Designing a minibinder against a bacterial KTSC domain

This site on a bacterial KTSC domain-containing protein poses a mixed chemical problem. Exposed backbone needs hydrogen-bond partners, while oily side chains sit directly beside charged ones, and a binder has to accommodate them all.

The target sequence: MRFEDVYFSKEDRYSIGLETDSGRYYISIPVSNGLVDYEEYYAIDTEQYKLFLGNKSAAIPFVEACRRHEHDDLLIQKPGTNRGTPV

The starting 90-residue minibinder: NKPAQSLLFKGGGYEFLVEVDEDVNSLAGVLSTMLAAFMEFFLKNGSVDGFTEKKKEEIFKKYLPKVSKKDKKIIKKVLNQIVKQAKALQ

Here is the predicted structure of the unmutated complex.
């Protein structure tokens, strides 16, 4: 897998990009389990990708839902034990 | 191919940036356990010397007996990058 960010929001702490091996678009958020900081990647479709890149505020409800674990079915990489929490 | 994603390990007052080309999200908990064990060793001894393959296998057997051979290989790749960085700091 190869995740390539197209956009990074420092203020709202998320990224939008493309996973180049599969061609899947994503939103990613930073997480930490205390010792390890990493990214969780959520698949989005083409319409979401275009919408969120064209209107950054439109992404916020989706990002917040990701932080609440409401989009776990969209995770490109599945979580394991001691899953990180949003930071 | 260069690593497609980064992990930041923070422990014992140290920060280590590790680059990976594998799925590590499912391994974050296992990585935390191995890295905590390494940090305990490193802080106690002041050196990476003695953090051998035998020592790593003891930690796997004690704390992570169900980890697959494939996942152990990934975890060792990450851990070895951290050990190398820690060696440069001692």
């Amino acid at each position: 897998m190869r995740f390539e960010d197209v956009y990074f929001s420092k203020e709202d702490r998320y990224s939008i990009g493309l996973e180049t091996d599969s061609g899947r678009y994503y939103i990613s958020i930073p997480v930490s389990n205390g010792l390890v900081d990493y990214e969780e990647y959520y698949a989005i479709d083409t319409e979401q990708y275009k919408l969120f890149l064209g209107n950054k505020s439109a992404a916020i409800p989706f990002v917040e839902a990701c932080r609440r674990h409401e989009h776990d079915d969209l995770l490109i990489q599945k979580p394991g034990t001691n899953r990180g929490t949003p930071v | 191919n260069k690593p497609a994603q980064s992990l930041l390990f923070k422990g014992g007052g140290y920060e280590f940036l590790v680059e990976v080309d594998e799925d590590v999200n499912s391994l974050a908990g296992v990585l935390s356990t191995m890295l905590a064990a390494f940090m305990e060793f490193f802080l106690k001894n002041g050196s990476v010397d003695g953090f051998t393959e035998k020592k790593k296998e003891e930690i796997f057997k004690k704390y992570l007996p169900k980890v697959s051979k494939k996942d152990k290989k990934i975890i060792k790749k990450v851990l070895n990058q951290i050990v190398k960085q820690a060696k440069a700091l001692q």

At the start, the binder's first strand makes backbone hydrogen bonds from Leu8 and Lys10 to target Asp37 and Leu35, respectively. Its first helix and the preceding loop meet target Asn33, Tyr38 and the loop from Gln77 to Thr81. Each round makes substitutions in the incumbent, the best design so far. All structures and effects here come from computation, not experiment.

What does isoleucine in place of Ala28 do in the binder's first helix?

Result: Predicted binding is much stronger, and this becomes the incumbent. Both residues rest against target Tyr38, but the larger isoleucine probably covers the aromatic ring better. That apparently outweighs losing a backbone hydrogen bond to target Asn33 and binder Ser32's contact with target Leu35.

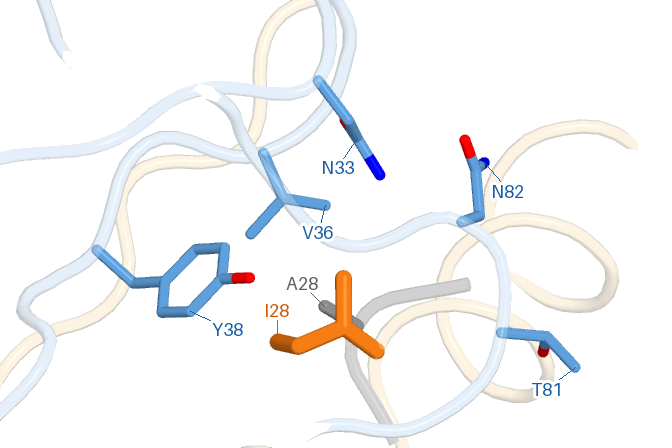
Isoleucine (orange) in place of Ala28 (gray), with target residues including Asn33, Val36 and Tyr38 in blue. Throughout, dashed lines are the polar contacts of just the one model drawn; some don't hold up in repeat predictions, and the text doesn't count them.

How about leucine in place of both Gln5, in the binder's opening loop, and Phe9, in its first strand?

Result: Computed binding goes down, so the incumbent stays. Leu5 keeps contact with target Tyr41 and adds Phe3, but cannot make glutamine's hydrogen bond to target Gln77. Leu9 still meets target Val36, while binder Asp21 loses its backbone bond to target Met1. Either substitution could be responsible.

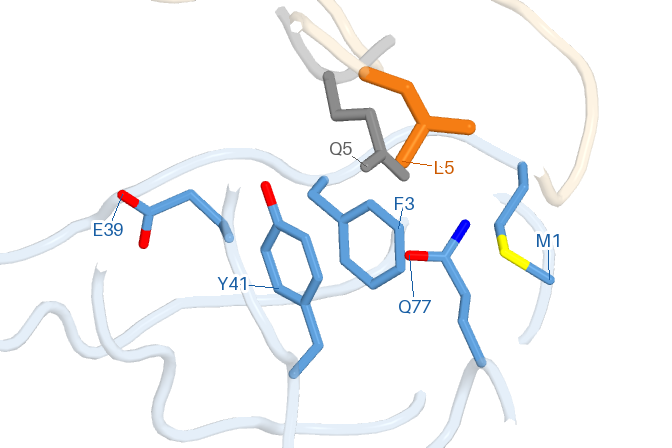
Leucine in place of Gln5, with target Phe3, Tyr41 and Gln77.

What follows from isoleucine in place of Pro3 in the opening loop?

Result: Predicted affinity is essentially unchanged, and proline stays. It only grazes target Met1 and Arg2, and isoleucine finds no lasting partner. Added contacts from binder Leu8 and Lys10 to target Asp37 bring no evident benefit.

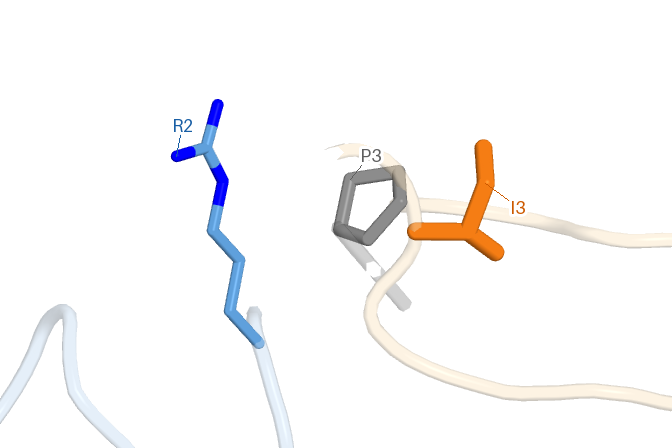
Isoleucine in place of Pro3, with target Arg2.

How does the binder fare with tryptophan in place of Asp21, a loop residue?

Result: The substitution is predicted to weaken binding greatly and is dropped. Asp21 makes a backbone hydrogen bond with target Met1. The variant cannot be placed reliably on the target, so the idea that the bulky ring disrupts this region remains a guess.

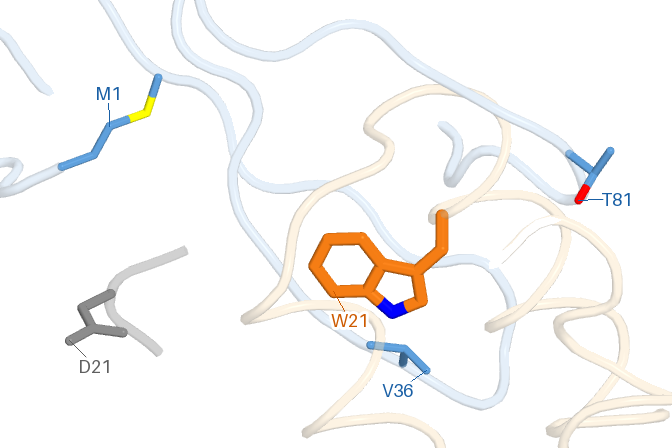
Tryptophan in place of Asp21, overlaid on the earlier design's pose, with target Met1, Val36 and Thr81.

What about proline in place of Ala4 in the opening loop, with glutamate in place of Val30 in the first helix?

Result: Predicted affinity increases, and both carry forward. Pro4 gives up alanine's faint contacts with the target's first residues, and Glu30, like valine, only brushes target Thr81. Elsewhere, binder Leu8 and Lys10 settle against target Asp37, and binder Ile28 reaches target Val36. The benefit may be indirect, perhaps from a stiffer loop, but neither substitution is tested alone.

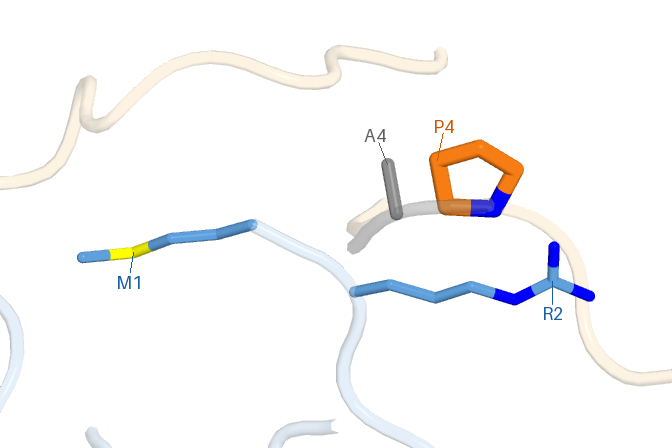
Proline in place of Ala4, with target Met1 and Arg2.

What happens with glutamate in place of Asp21 and, in the third helix, lysine in place of Ala88?

Result: Computed binding holds level, and neither is kept. Glu21 preserves the backbone bond to target Met1 and adds a salt bridge with target Arg2, possibly too exposed to water to matter. Binder position 88 stays clear of the target.

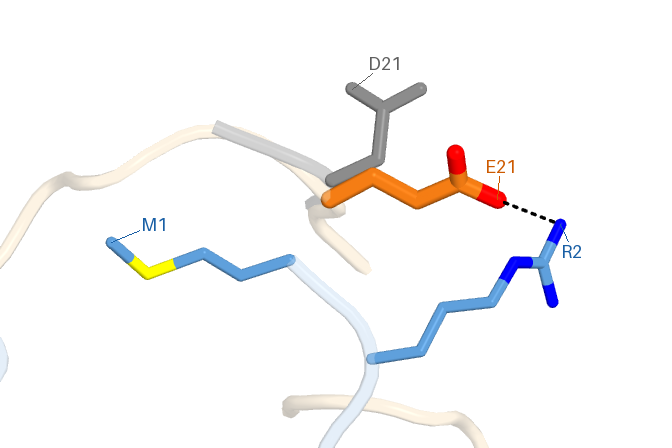
Glutamate in place of Asp21, with target Met1 and Arg2.

How does asparagine in place of Gln5 affect the binder?

Result: It is predicted to strengthen binding and joins the incumbent. Glutamine lies against target Tyr41 and bonds to Gln77. The shorter amide instead meets target Arg2 and Phe3 and hydrogen-bonds to the Phe3 backbone, while its own backbone bonds to Tyr41. Binder Lys2 also engages target Asp37, Tyr38 and Glu39, suggesting a better-seated loop, although binder Phe9 and Ile28 leave target Val36.

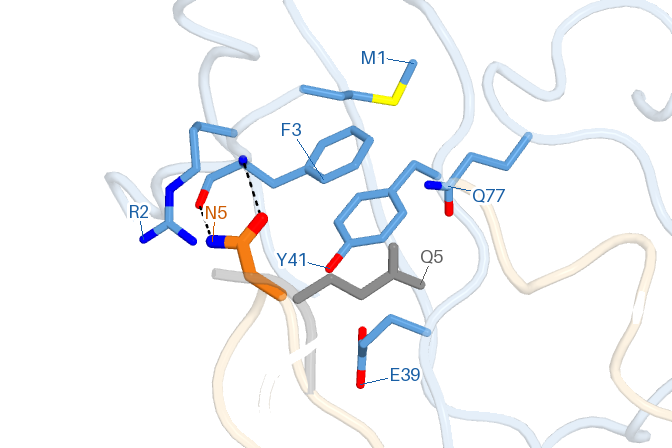
Asparagine in place of Gln5, with target Arg2, Phe3, Tyr41 and Gln77.

What comes of leucine in place of Lys2 in that loop, plus glutamate in place of Lys54 in the second helix?

Result: Predicted binding is about the same, so the incumbent stands. Leu2 still lies against target Asp37 and Tyr38 but loses the Glu39 salt bridge and the bond to Tyr38's backbone, which suggests those polar links add little overall. Binder position 54 has no stable target contact either way.

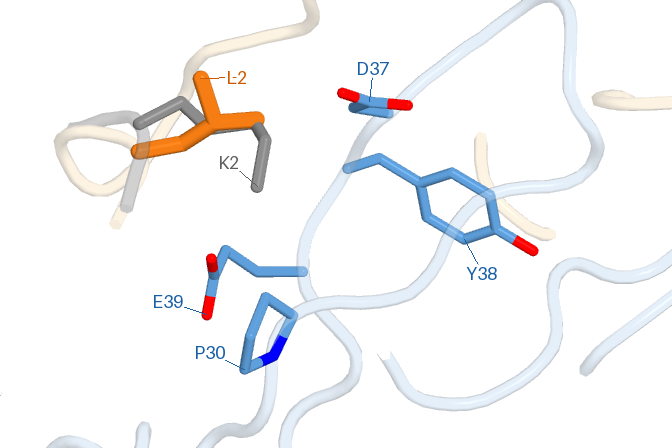
Leucine in place of Lys2, with target Asp37, Tyr38 and Glu39.

And glycine in place of Asn25, in the loop before the first helix, with valine in place of Glu30?

Result: This round leaves predicted affinity much as it was, and neither substitution is retained. Asn25 nestles against target Tyr38 and Gln77, bonding to Gln77 and the Glu39 backbone, whereas glycine only skims the target's Gln77 loop. Binder position 30 remains marginal. Other contacts shift, but they do not clearly explain why the loss is tolerated.

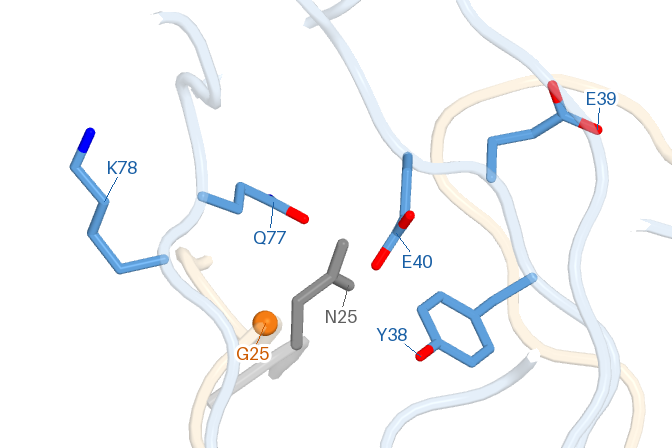
Glycine in place of Asn25, with target Tyr38, Glu39 and Gln77.

What of valine in place of Lys2, with phenylalanine in place of Leu35 in the binder's first helix?

Result: Computed binding goes up, giving a new incumbent. The binder's leucine hardly reaches target Val36, whereas Phe35 sits against target Leu35. Of lysine's partners, Val2 keeps only target Asp37. Binder Phe9 shifts from target Leu35 to Val36, and binder Leu7 gains target Tyr38. Better hydrophobic coverage is a plausible cause, though the credit belongs to the pair.

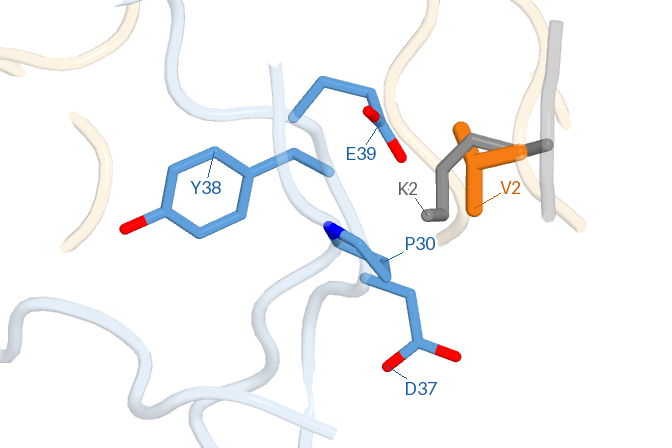
Valine in place of Lys2, with target Asp37, Tyr38 and Glu39.

How does the first strand take phenylalanine in place of Leu7 and valine in place of Phe9?

Result: Predicted binding is weaker, and both are set aside. Phe7 meets the same target residues as leucine, Val36 and Tyr38, but the small Val9 scarcely reaches Val36. Binder Asn5 also loses its bond to target Tyr41, and Leu8 its packing against target Asp37. Moving bulk along the strand seems to loosen the fit.

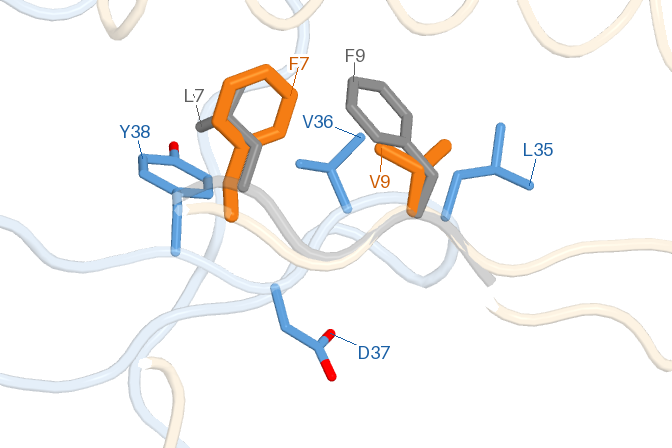
Phenylalanine in place of Leu7 and valine in place of Phe9, with target Leu35 through Tyr38.

What does methionine in place of Ile28 do?

Result: Computed binding hardly moves, and isoleucine stays. Methionine keeps contact with target Tyr38 and adds Val36, but binder Leu7 loses that same valine, so the changes may cancel.

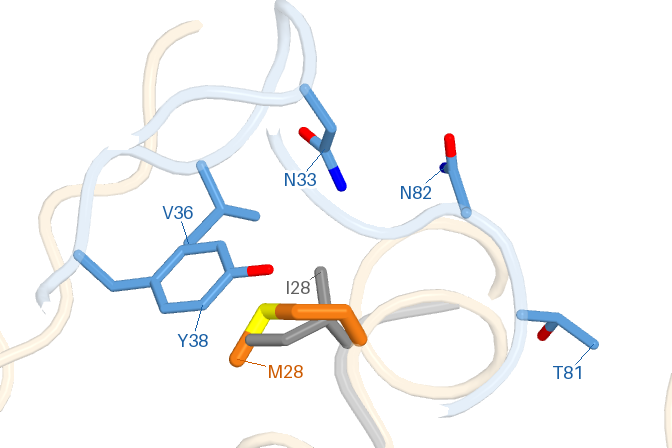
Methionine in place of Ile28, with target Val36 and Tyr38.

What about isoleucine in place of Phe9 together with lysine in place of Phe35?

Result: Predicted affinity decreases, leaving the incumbent intact. Ile9 still touches target Val36, but Lys35 abandons the ring's contact with target Leu35, and gains elsewhere do not compensate. A charged side chain probably suits this oily spot poorly, though the strand substitution may contribute.

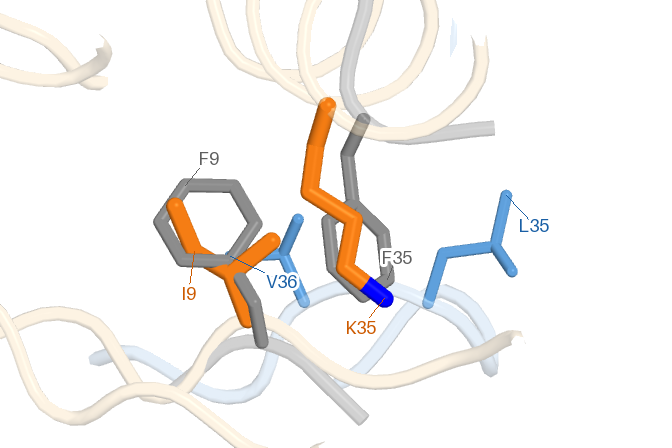
Isoleucine in place of Phe9 and lysine in place of Phe35, with target Leu35 and Val36.

What is the effect of leucine in place of both Pro4 and Glu22, in the binder's loops?

Result: The pair is predicted to weaken binding and is dropped. By this round Pro4 rests against target Phe3 and Asp5, whereas Leu4 only grazes Phe3 and Tyr41. Binder Val2 loses target Asp37, and Asn5 loses target Arg2 and its bond to the Phe3 backbone. Binder position 22 barely reaches target Gln77 either way, so lost proline rigidity is a plausible but unproven cause.

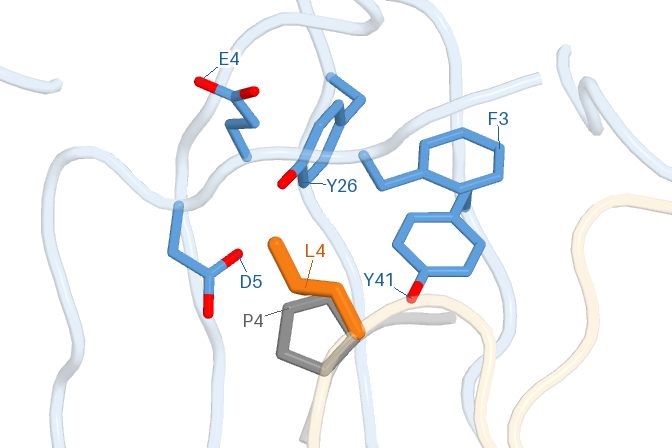
Leucine in place of Pro4, with target Phe3, Asp5 and Tyr41.

How does glutamine in place of Asn1, at the binder's tip, compare?

Result: Predicted binding is similar, and asparagine remains. Both amides lean on target Phe8, and the extra length finds no new partner.

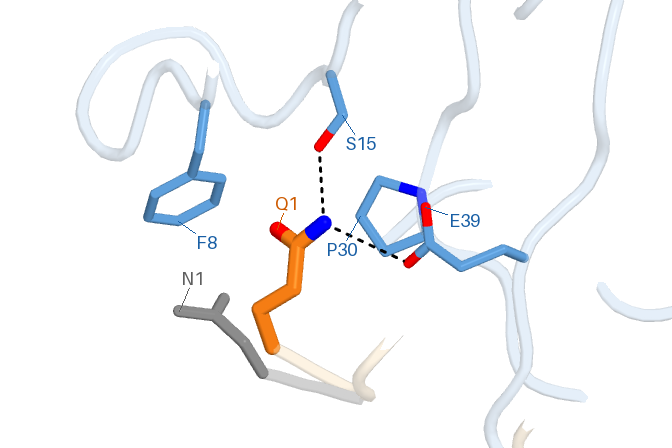
Glutamine in place of Asn1, with target Phe8, Ser15 and Pro30.

What happens with tryptophan in place of Ile28?

Result: Computed binding goes down sharply, so isoleucine is kept. Tryptophan touches target Val36 and Asn82 as well as Tyr38, but binder Leu7 loses Val36 and Tyr38, and binder Asn25 shifts from target Tyr38 toward Lys78. The large ring appears to crowd out its neighbours in a space that accommodates isoleucine or methionine.

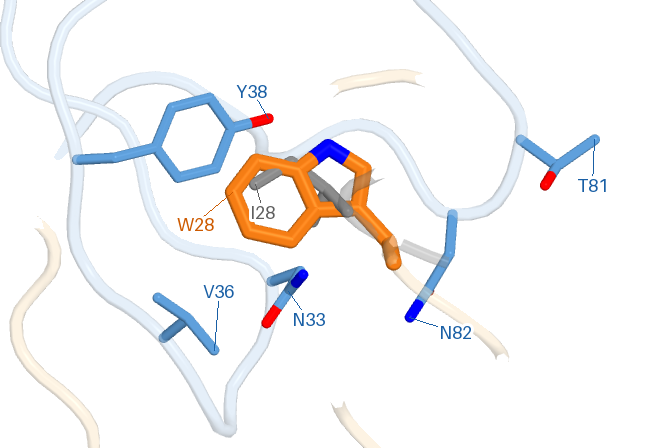
Tryptophan in place of Ile28, with target Val36, Tyr38 and Asn82.

The best design overall carries Val2, Pro4, Asn5, Ile28, Glu30 and Phe35. Its predicted binding is far stronger than the starting design's, and its interface is modelled with confidence.

Its sequence: NVPPNSLLFKGGGYEFLVEVDEDVNSLIGELSTMFAAFMEFFLKNGSVDGFTEKKKEEIFKKYLPKVSKKDKKIIKKVLNQIVKQAKALQ

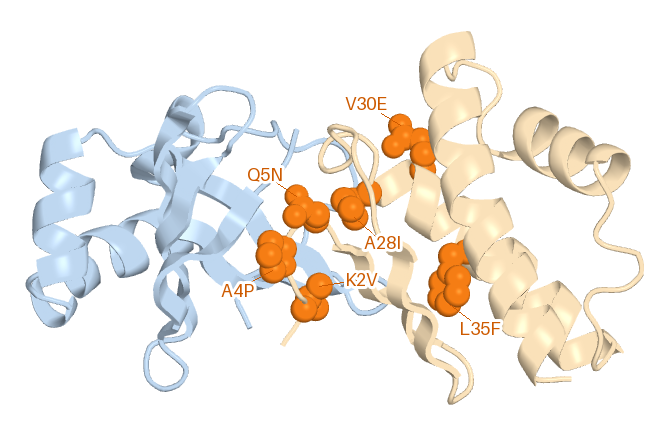
The final complex, with the target pale blue, the binder pale orange and side chains that differ from the start as orange spheres.

The predictions favor a binder that pairs with the target's backbone and covers the hydrophobic side chains alongside. Binder Leu8 and Lys10 supply that pairing, and Lys10 adds a salt bridge to target Asp37, though neither is varied here. The clearest preference is for a medium-sized hydrophobic residue, isoleucine or methionine, at binder position 28 against target Tyr38. Binder Leu7, Phe9 and Phe35 complete the cover over target Leu35, Val36 and Tyr38, with support only from paired substitutions. Near target Phe3, the models favor a short amide at binder position 5 and, less certainly, proline at 4.

The predictions argue most strongly against tryptophan at binder position 21 or 28. They also disfavor the combinations that shrink binder Phe9, put lysine at 35 or replace Pro4 with leucine. Extra contacts alone do not ensure stronger predicted binding: this target appears to want side chains that fill the available space while leaving their neighbours seated.